Student: The target is the ribonuclease P protein component: MSAPQSQDVPAAGLDRRPVVRLKRRGDFLRVAGARTKWVTPGFILQAAPNPATRGAPANADAATLPAPRLGFTVSRKVGKAVIRNRARRRLRAAADEVFPTVARPGWDYVLIGRRDTKDLDFARLLADMHTALDRLASGGGRGGRGGGGRRHGTRRPSS

The starting binder is: DIIYGIILTVLYVYDLDFDENNFRLLEVFQISENGYRVLYQYKEDGVYYDKEIYFDLDDFEYDQ

Predicted starting complex, target first:
């Protein structure tokens, strides 16, 4: 009798932060309206605070903040369905690798496909995604104009 | 304004060379429940040119 244990085992003991899916059009629109973003050839990354953190103290423990949420969108203007599905799959694959270790609790994110998402080199997609998250974190979540240094892009949760 | 951020998103999706620092919004017309016509100016070589785009929020596939 096989145990149903496999679904209960967490991913290997690295930083495994759950990342919740953002699904509602209203949340996508709210995040876009915050105008906090980083643009790369392979995607746009947008970010905004999760509304559930409204009124939370600035020193709130990261463990008490809601999990980061991530939505994906690809416009029909990017191409036909097969192209859009490929772009979405590639963004999801890159995000699954990057977001669990880098995305901030208490934040909502949207990844938006562009014309080149379907065929940009995947290693470039990954590197750009790391850079985008670092830039949004170090810029306080509001610079889209090419932040500079990135050494303290990710804040320690206890700060 | 939420619509302003959405317009920038659309323009970055359409044009890999788009730079929002060259963009000036002129007017937005809602032409259907989710459809929009946007008049704007865009600066090229120091000169602003009038431009327009159309988009529909239903063209965006989210959670997919």
């Amino acid at each position: 009798m096989s145990a149903p244990q496999s679904q209960d085992v967490p991913a290997a003991g690295l930083d495994r932060r759950p990342v919740v899916r953002l699904k509602r059009r209203g949340d996508f629109l709210r995040v876009a309206g915050a105008r906090t973003k980083w643009v790369t050839p392979g995607f746009i990354l947008q970010a905004a605070p999760n509304p559930a953190t409204r009124g939370a103290p600035a020193n709130a423990d990261a463990a008490t903040l809601p999990a980061p949420r991530l939505g994906f969108t690809v416009s029909r203007k990017v191409g036909k369905a097969v192209i859009r599905n490929r772009a979405r799959r590639r963004l999801r694959a890159a995000a699954d690798e990057v977001f669990p270790t880098v995305a901030r609790p208490g934040w909502d994110y949207v990844l938006i496909g562009r014309r080149d998402t379907k065929d940009l080199d995947f290693a470039r997609l990954l590197a750009d995604m790391h850079t985008a998250l670092d830039r949004l974190a170090s810029g306080g979540g509001r610079g889209g104009r090419g932040g500079g240094g990135r050494r303290h892009g990710t804040r320690r949760p206890s700060s | 304004d939420i619509i302003y951020g959405i317009i920038l998103t659309v323009l970055y999706v359409y044009d890999l060379d788009f730079d929002e620092n060259n963009f000036r919004l002129l007017e937005v017309f809602q032409i259907s429940e989710n459809g929009y016509r946007v008049l704007y100016q865009y600066k090229e070589d120091g000169v602003y040119y009038d431009k327009e785009i159309y988009f529909d929020l239903d063209d965006f596939e989210y959670d997919q």

Tutor: Every structure and binding outcome here is computed, not measured.

Student: Suppose the binder carries Y62W and D63G. Does it become a poorer binder?

Tutor: No, a better one in the prediction, and this variant becomes the baseline. On strand 4, the larger W62 ring keeps tyrosine's contacts with target R25 and T73 and adds F28 and L29. G63 retains the backbone hydrogen bond to target F72, while binder Q64 takes over the one to target R21. Neither mutation can be credited alone.

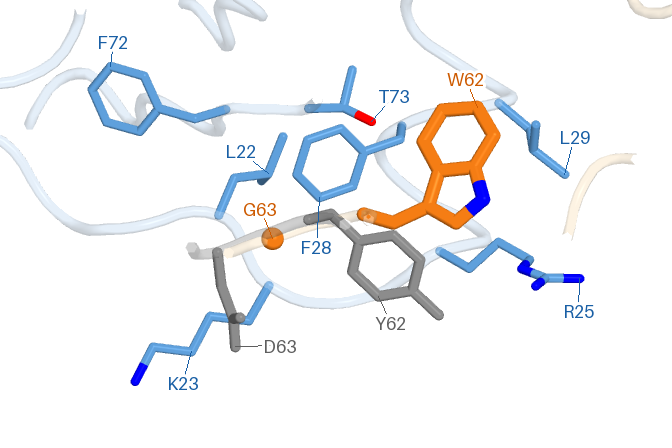
Y62W and D63G near target R25, F28, L29 and F72, with old side chains gray, new ones orange and target residues blue. Only one of the repeated predictions is pictured each time, with dashes for its possible hydrogen bonds; the text follows the consensus of the predictions, so the two can differ.

Student: In what direction, if any, does T9S move binding?

Tutor: Sharply downward, as modelled. Both residues hydrogen-bond from helix 1 to target Q46. A salt bridge between binder D19 and target R155 disappears, but the local contacts don't explain the drop. Threonine's methyl group may help the fit.

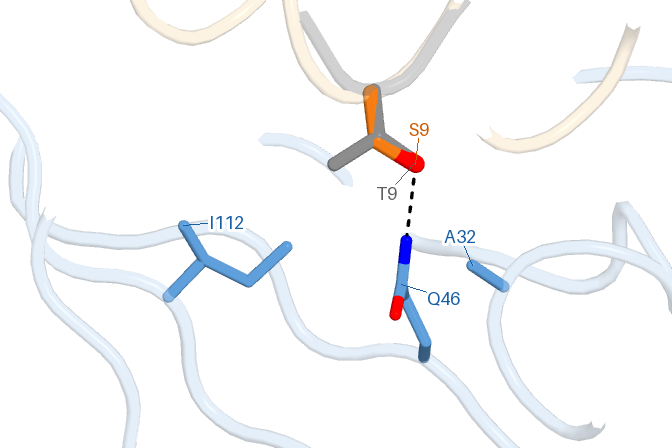
T9S beside target A32, Q46 and I112.

Student: Would a variant with W62F and G63E outcompete the baseline?

Tutor: No, it is expected to lose. The smaller F62 no longer reaches target L29. E63 forms salt bridges with target R21 and R88, but binder Q64 loses its contacts with both, so the new charge pairs may merely displace useful interactions.

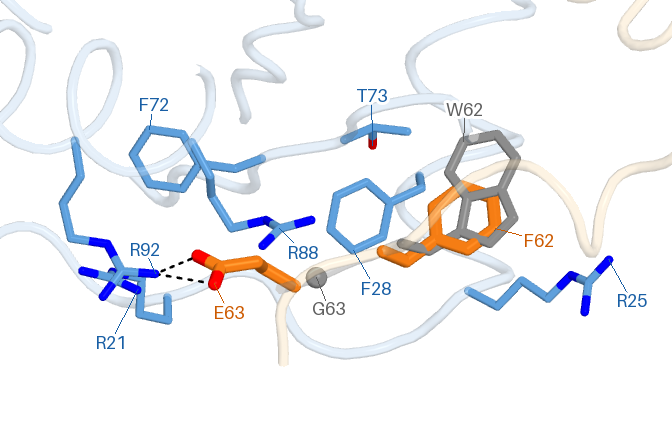
W62F and G63E among target R21, R25, F28 and R88.

Student: Do Y12W and D59E strengthen binding?

Tutor: No, predicted binding gets much weaker. W12 keeps tyrosine's contacts with target K37, V39, I44 and R114. E59 even adds a hydrogen bond to target S75 and a salt bridge with K77, though binder L16 leaves target R114. These contacts don't reveal which mutation hurts.

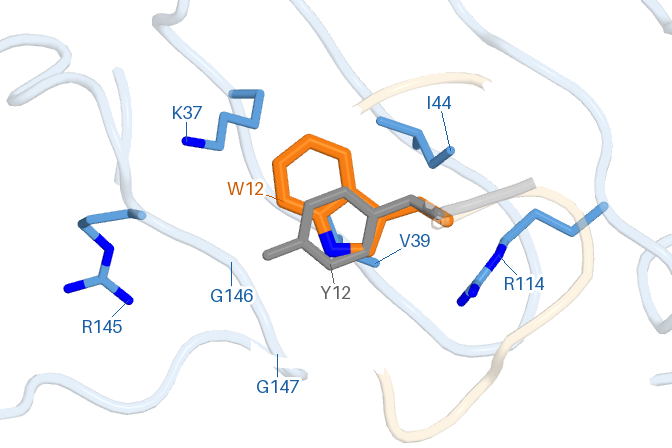
Y12W against target K37, V39, I44 and R114.

Student: What's the verdict on I2R and K51R?

Tutor: Favourable: computed binding improves, and both join the baseline. I2 rests against target L29 and G33, whereas R2 lies along R30 and G33. Position 51 has no lasting target contact either way, so the source of the gain is unclear. Binder D19's salt bridge with target R155 goes too, suggesting it is dispensable.

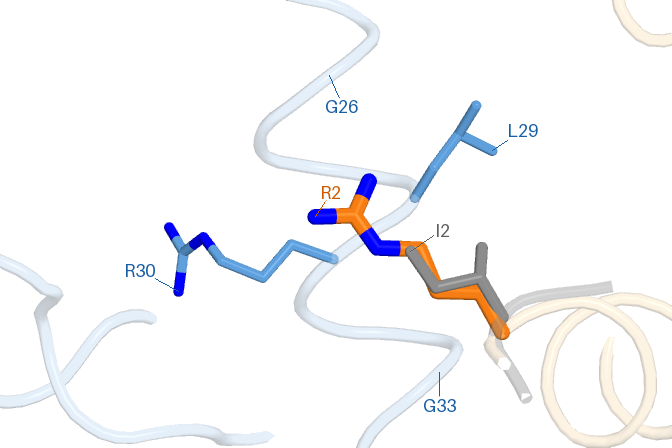
I2R beside target L29, R30 and G33.

Student: Quick check on D1N with E61M: gain, loss, or wash?

Tutor: A large predicted loss. E61 forms salt bridges with target R84 and R88 and backbone hydrogen bonds with T73 and V74. Uncharged M61 only grazes T73, and binder G63 loses its bond to target F72. Position 1 makes no stable contact before or after, so E61M is the likelier cause.

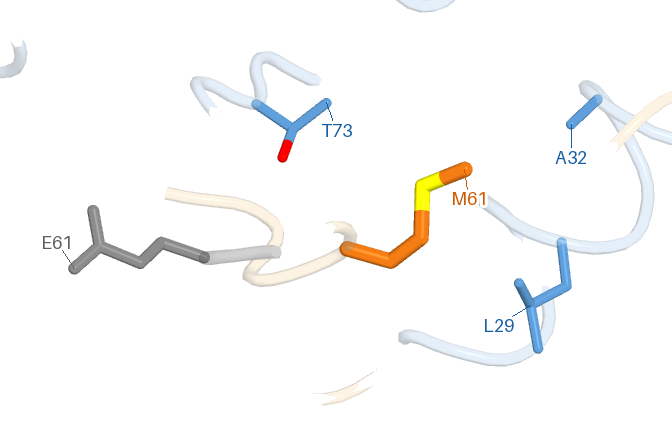
E61M near target L29, A32 and T73, with the old binder overlaid on the new pose.

Student: Suppose Y4L and Q64Y are present. Is the binder poorer?

Tutor: Yes, it is predicted to be poorer. L4 still touches target R35 and Y64 still touches R88, but the hydrogen bonds from Q64's backbone to target R21 and R92 vanish. That may loosen the binder's tail, although Y4L could contribute.

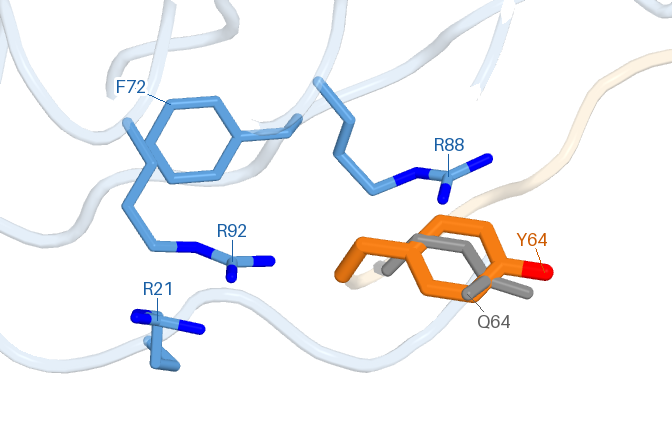
Q64Y among target R21, F72, R88 and R92.

Student: Which way, if any, do D59Y and G63D move binding?

Tutor: Steeply downward, by prediction. Y59 keeps the backbone bond to target R76 and leans on R76 and K77, while D63 loses the backbone bond to target F72. Either mutation could be responsible.

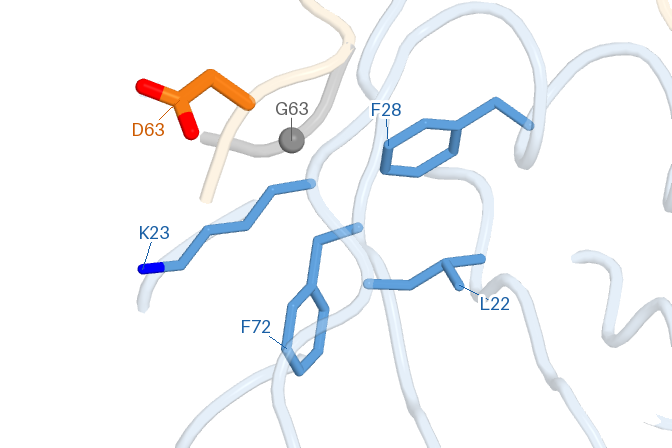
G63D near target L22, K23, F28 and F72.

Student: Would D59Y alone outcompete the baseline?

Tutor: No, it is expected to lose badly, so it harms even without G63D. The backbone bond to target R76 persists and the ring adds contact there, leaving the loss unexplained. Perhaps a short, acidic side chain suits both this loop's shape and its positively charged surroundings.

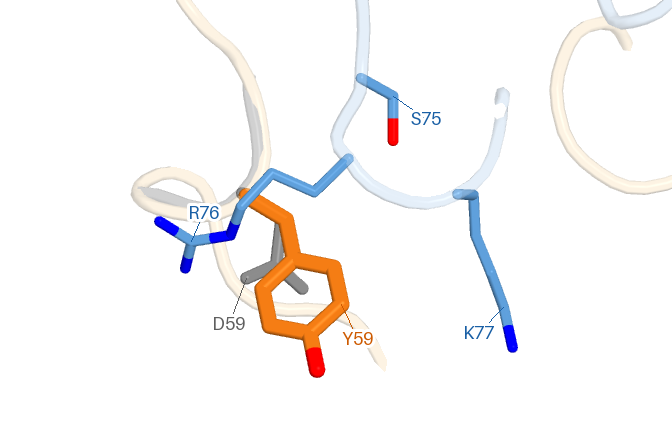
D59Y beside target S75, R76 and K77.

Student: Do Y14F and D15E strengthen binding?

Tutor: No, modelled binding weakens. F14 lacks the hydroxyl but still meets target K77, and position 15 only brushes target R114 either way. Binder L16 slips off target R115, which may reflect a shifted loop.

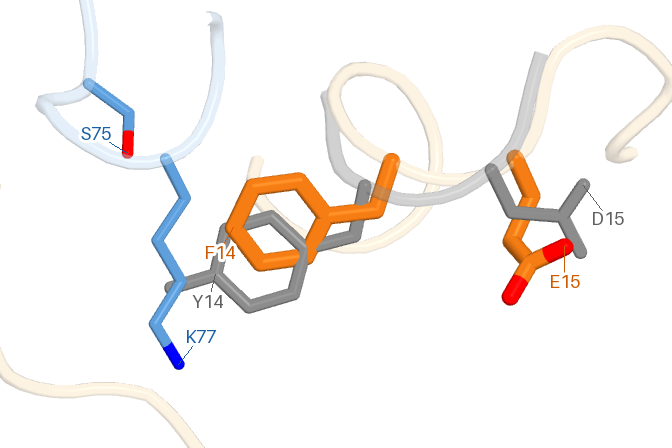
Y14F and D15E with target S75 and K77.

Student: What's the verdict on D58N with W62Y?

Tutor: Neutral. Predicted binding is about unchanged, and the baseline stays. N58 replaces a salt bridge to target R25 with a hydrogen bond. Y62 keeps target R25 and F28 but loses L29 and T73, and binder G63's bond to target F72 goes. Those contacts appear expendable in this combination.

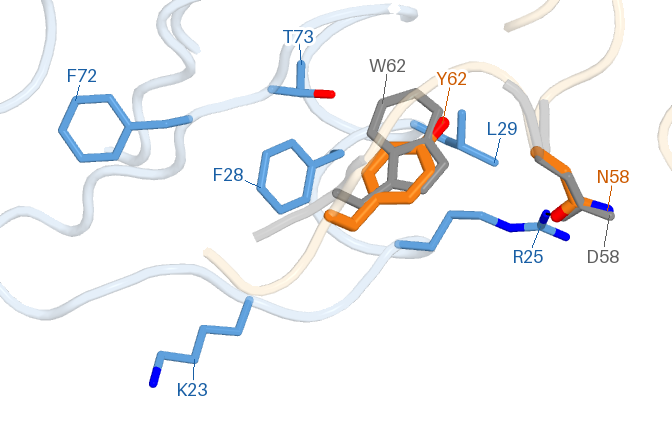
D58N and W62Y near target R25, F28, L29 and T73.

Student: F60W with W62Y: gain, loss, or wash?

Tutor: A computed wash, so neither is kept. F60 touches target S75, while the broader W60 also reaches T73 and I112. Y62 gives up target L29. The changes may offset each other, or each may matter little.

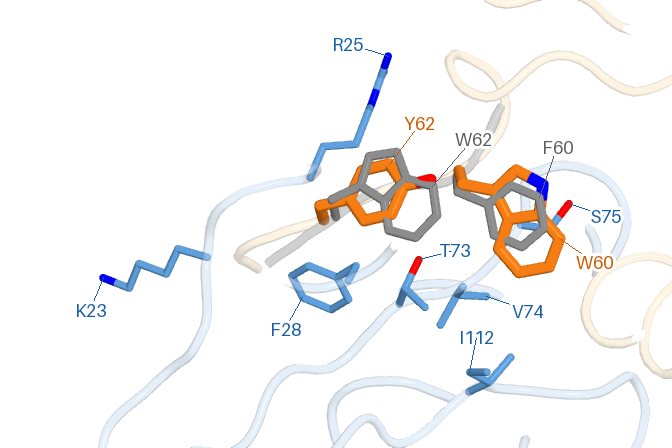
F60W and W62Y among target F28, T73, S75 and I112.

Student: Suppose L16Q is present. Does the binder get poorer?

Tutor: No, it is predicted to get better, and L16Q enters the baseline. Leucine simply rests against target R114 and R115. Glutamine preserves that contact and hydrogen-bonds to target D116 and the backbones of P41 and R115, while its own backbone bonds to R114. An amide probably suits this polar patch because it can both donate and accept hydrogen bonds.

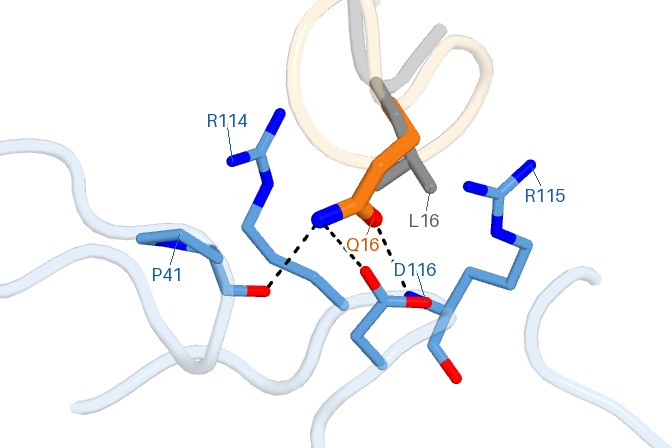
L16Q beside target P41, R114, R115 and D116.

Student: In what direction, if any, do G5K and D59H move binding?

Tutor: Far downward in the prediction. G5 scarcely meets the target, whereas K5 bonds to the backbone of target G33 but brings positive charge close to R35. Binder R2 and Y4 lose contact with target R30 and R35, respectively. H59 keeps the backbone bond to target R76. Repulsion, crowding or the missing aspartate could each contribute.

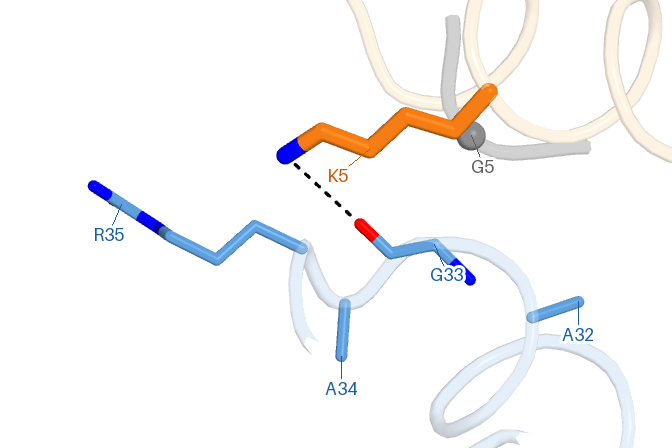
G5K beside target A32, G33, A34 and R35.

Student: Would a variant with I6V and Y12L outcompete the baseline?

Tutor: No, it is expected to lose. Both smaller side chains keep their target partners: L29 for V6, and K37, V39 and I44 for L12. They may fill the space less well, and binder Q16 also loses its hydrogen bonds to target R115 and D116.

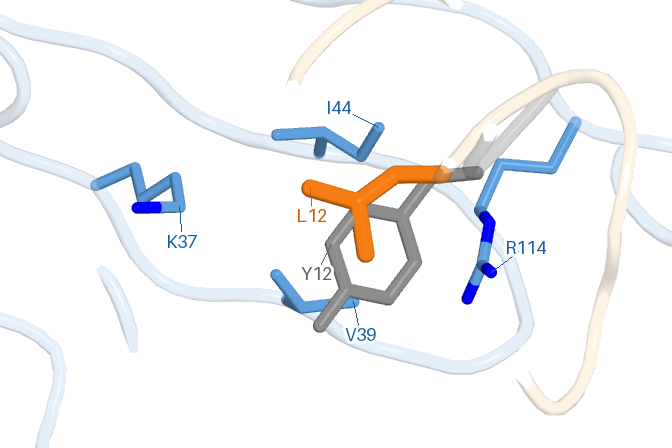
Y12L against target K37, V39, I44 and R114.

Student: Does D59T strengthen binding?

Tutor: No, computed binding gets much weaker. The backbone bond to target R76 survives, so the contacts again offer no explanation. Since even compact threonine fails, aspartate's particular shape and charge probably matter more than size alone.

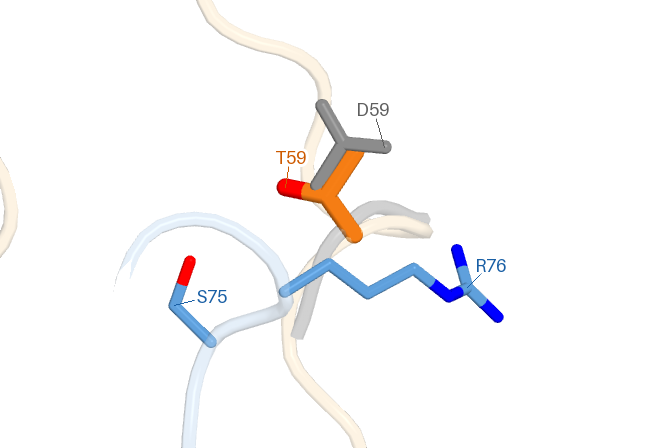
D59T beside target S75 and R76.

Student: Which design is best overall?

Tutor: The one carrying I2R, L16Q, K51R, Y62W and D63G: DRIYGIILTVLYVYDQDFDENNFRLLEVFQISENGYRVLYQYKEDGVYYDREIYFDLDDFEWGQ

It is predicted to bind far better than the starting binder, with a confidently modelled interface.

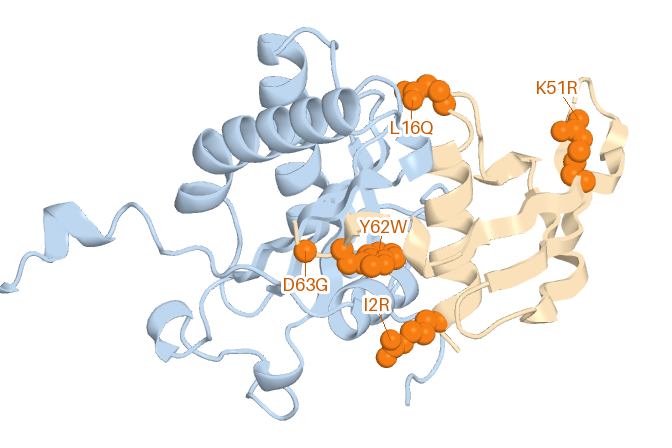
The final complex, with the target pale blue, the binder pale orange and the mutated side chains as orange spheres.

Student: What does this target want from a binder?

Tutor: The predictions favor a strand and flanking loops that pair with the target's backbone at F72, V74 and R76. Along that stretch, they favor aspartate at binder position 59 and glutamate at 61, the latter facing target R84 and R88. Aromatic rings fit at 60 and 62, with some latitude in which ring, and glycine at 63 and glutamine at 64 complete the best tail.

On helix 1, they favor threonine at 9 against target Q46 and probably tyrosine at 12 over target V39 and I44. Just beyond, glutamine at 16 supplies hydrogen bonds to the target's loops. Arginines at binder positions 2 and 51 help as a pair.

The clearest things to avoid are replacing binder D59 and trimming T9 to serine. Paired mutations also caution against removing E61's charge, placing lysine near target R35, or shrinking the helix's packing side chains. Extra contacts, even salt bridges to this basic target, do not by themselves improve predicted binding.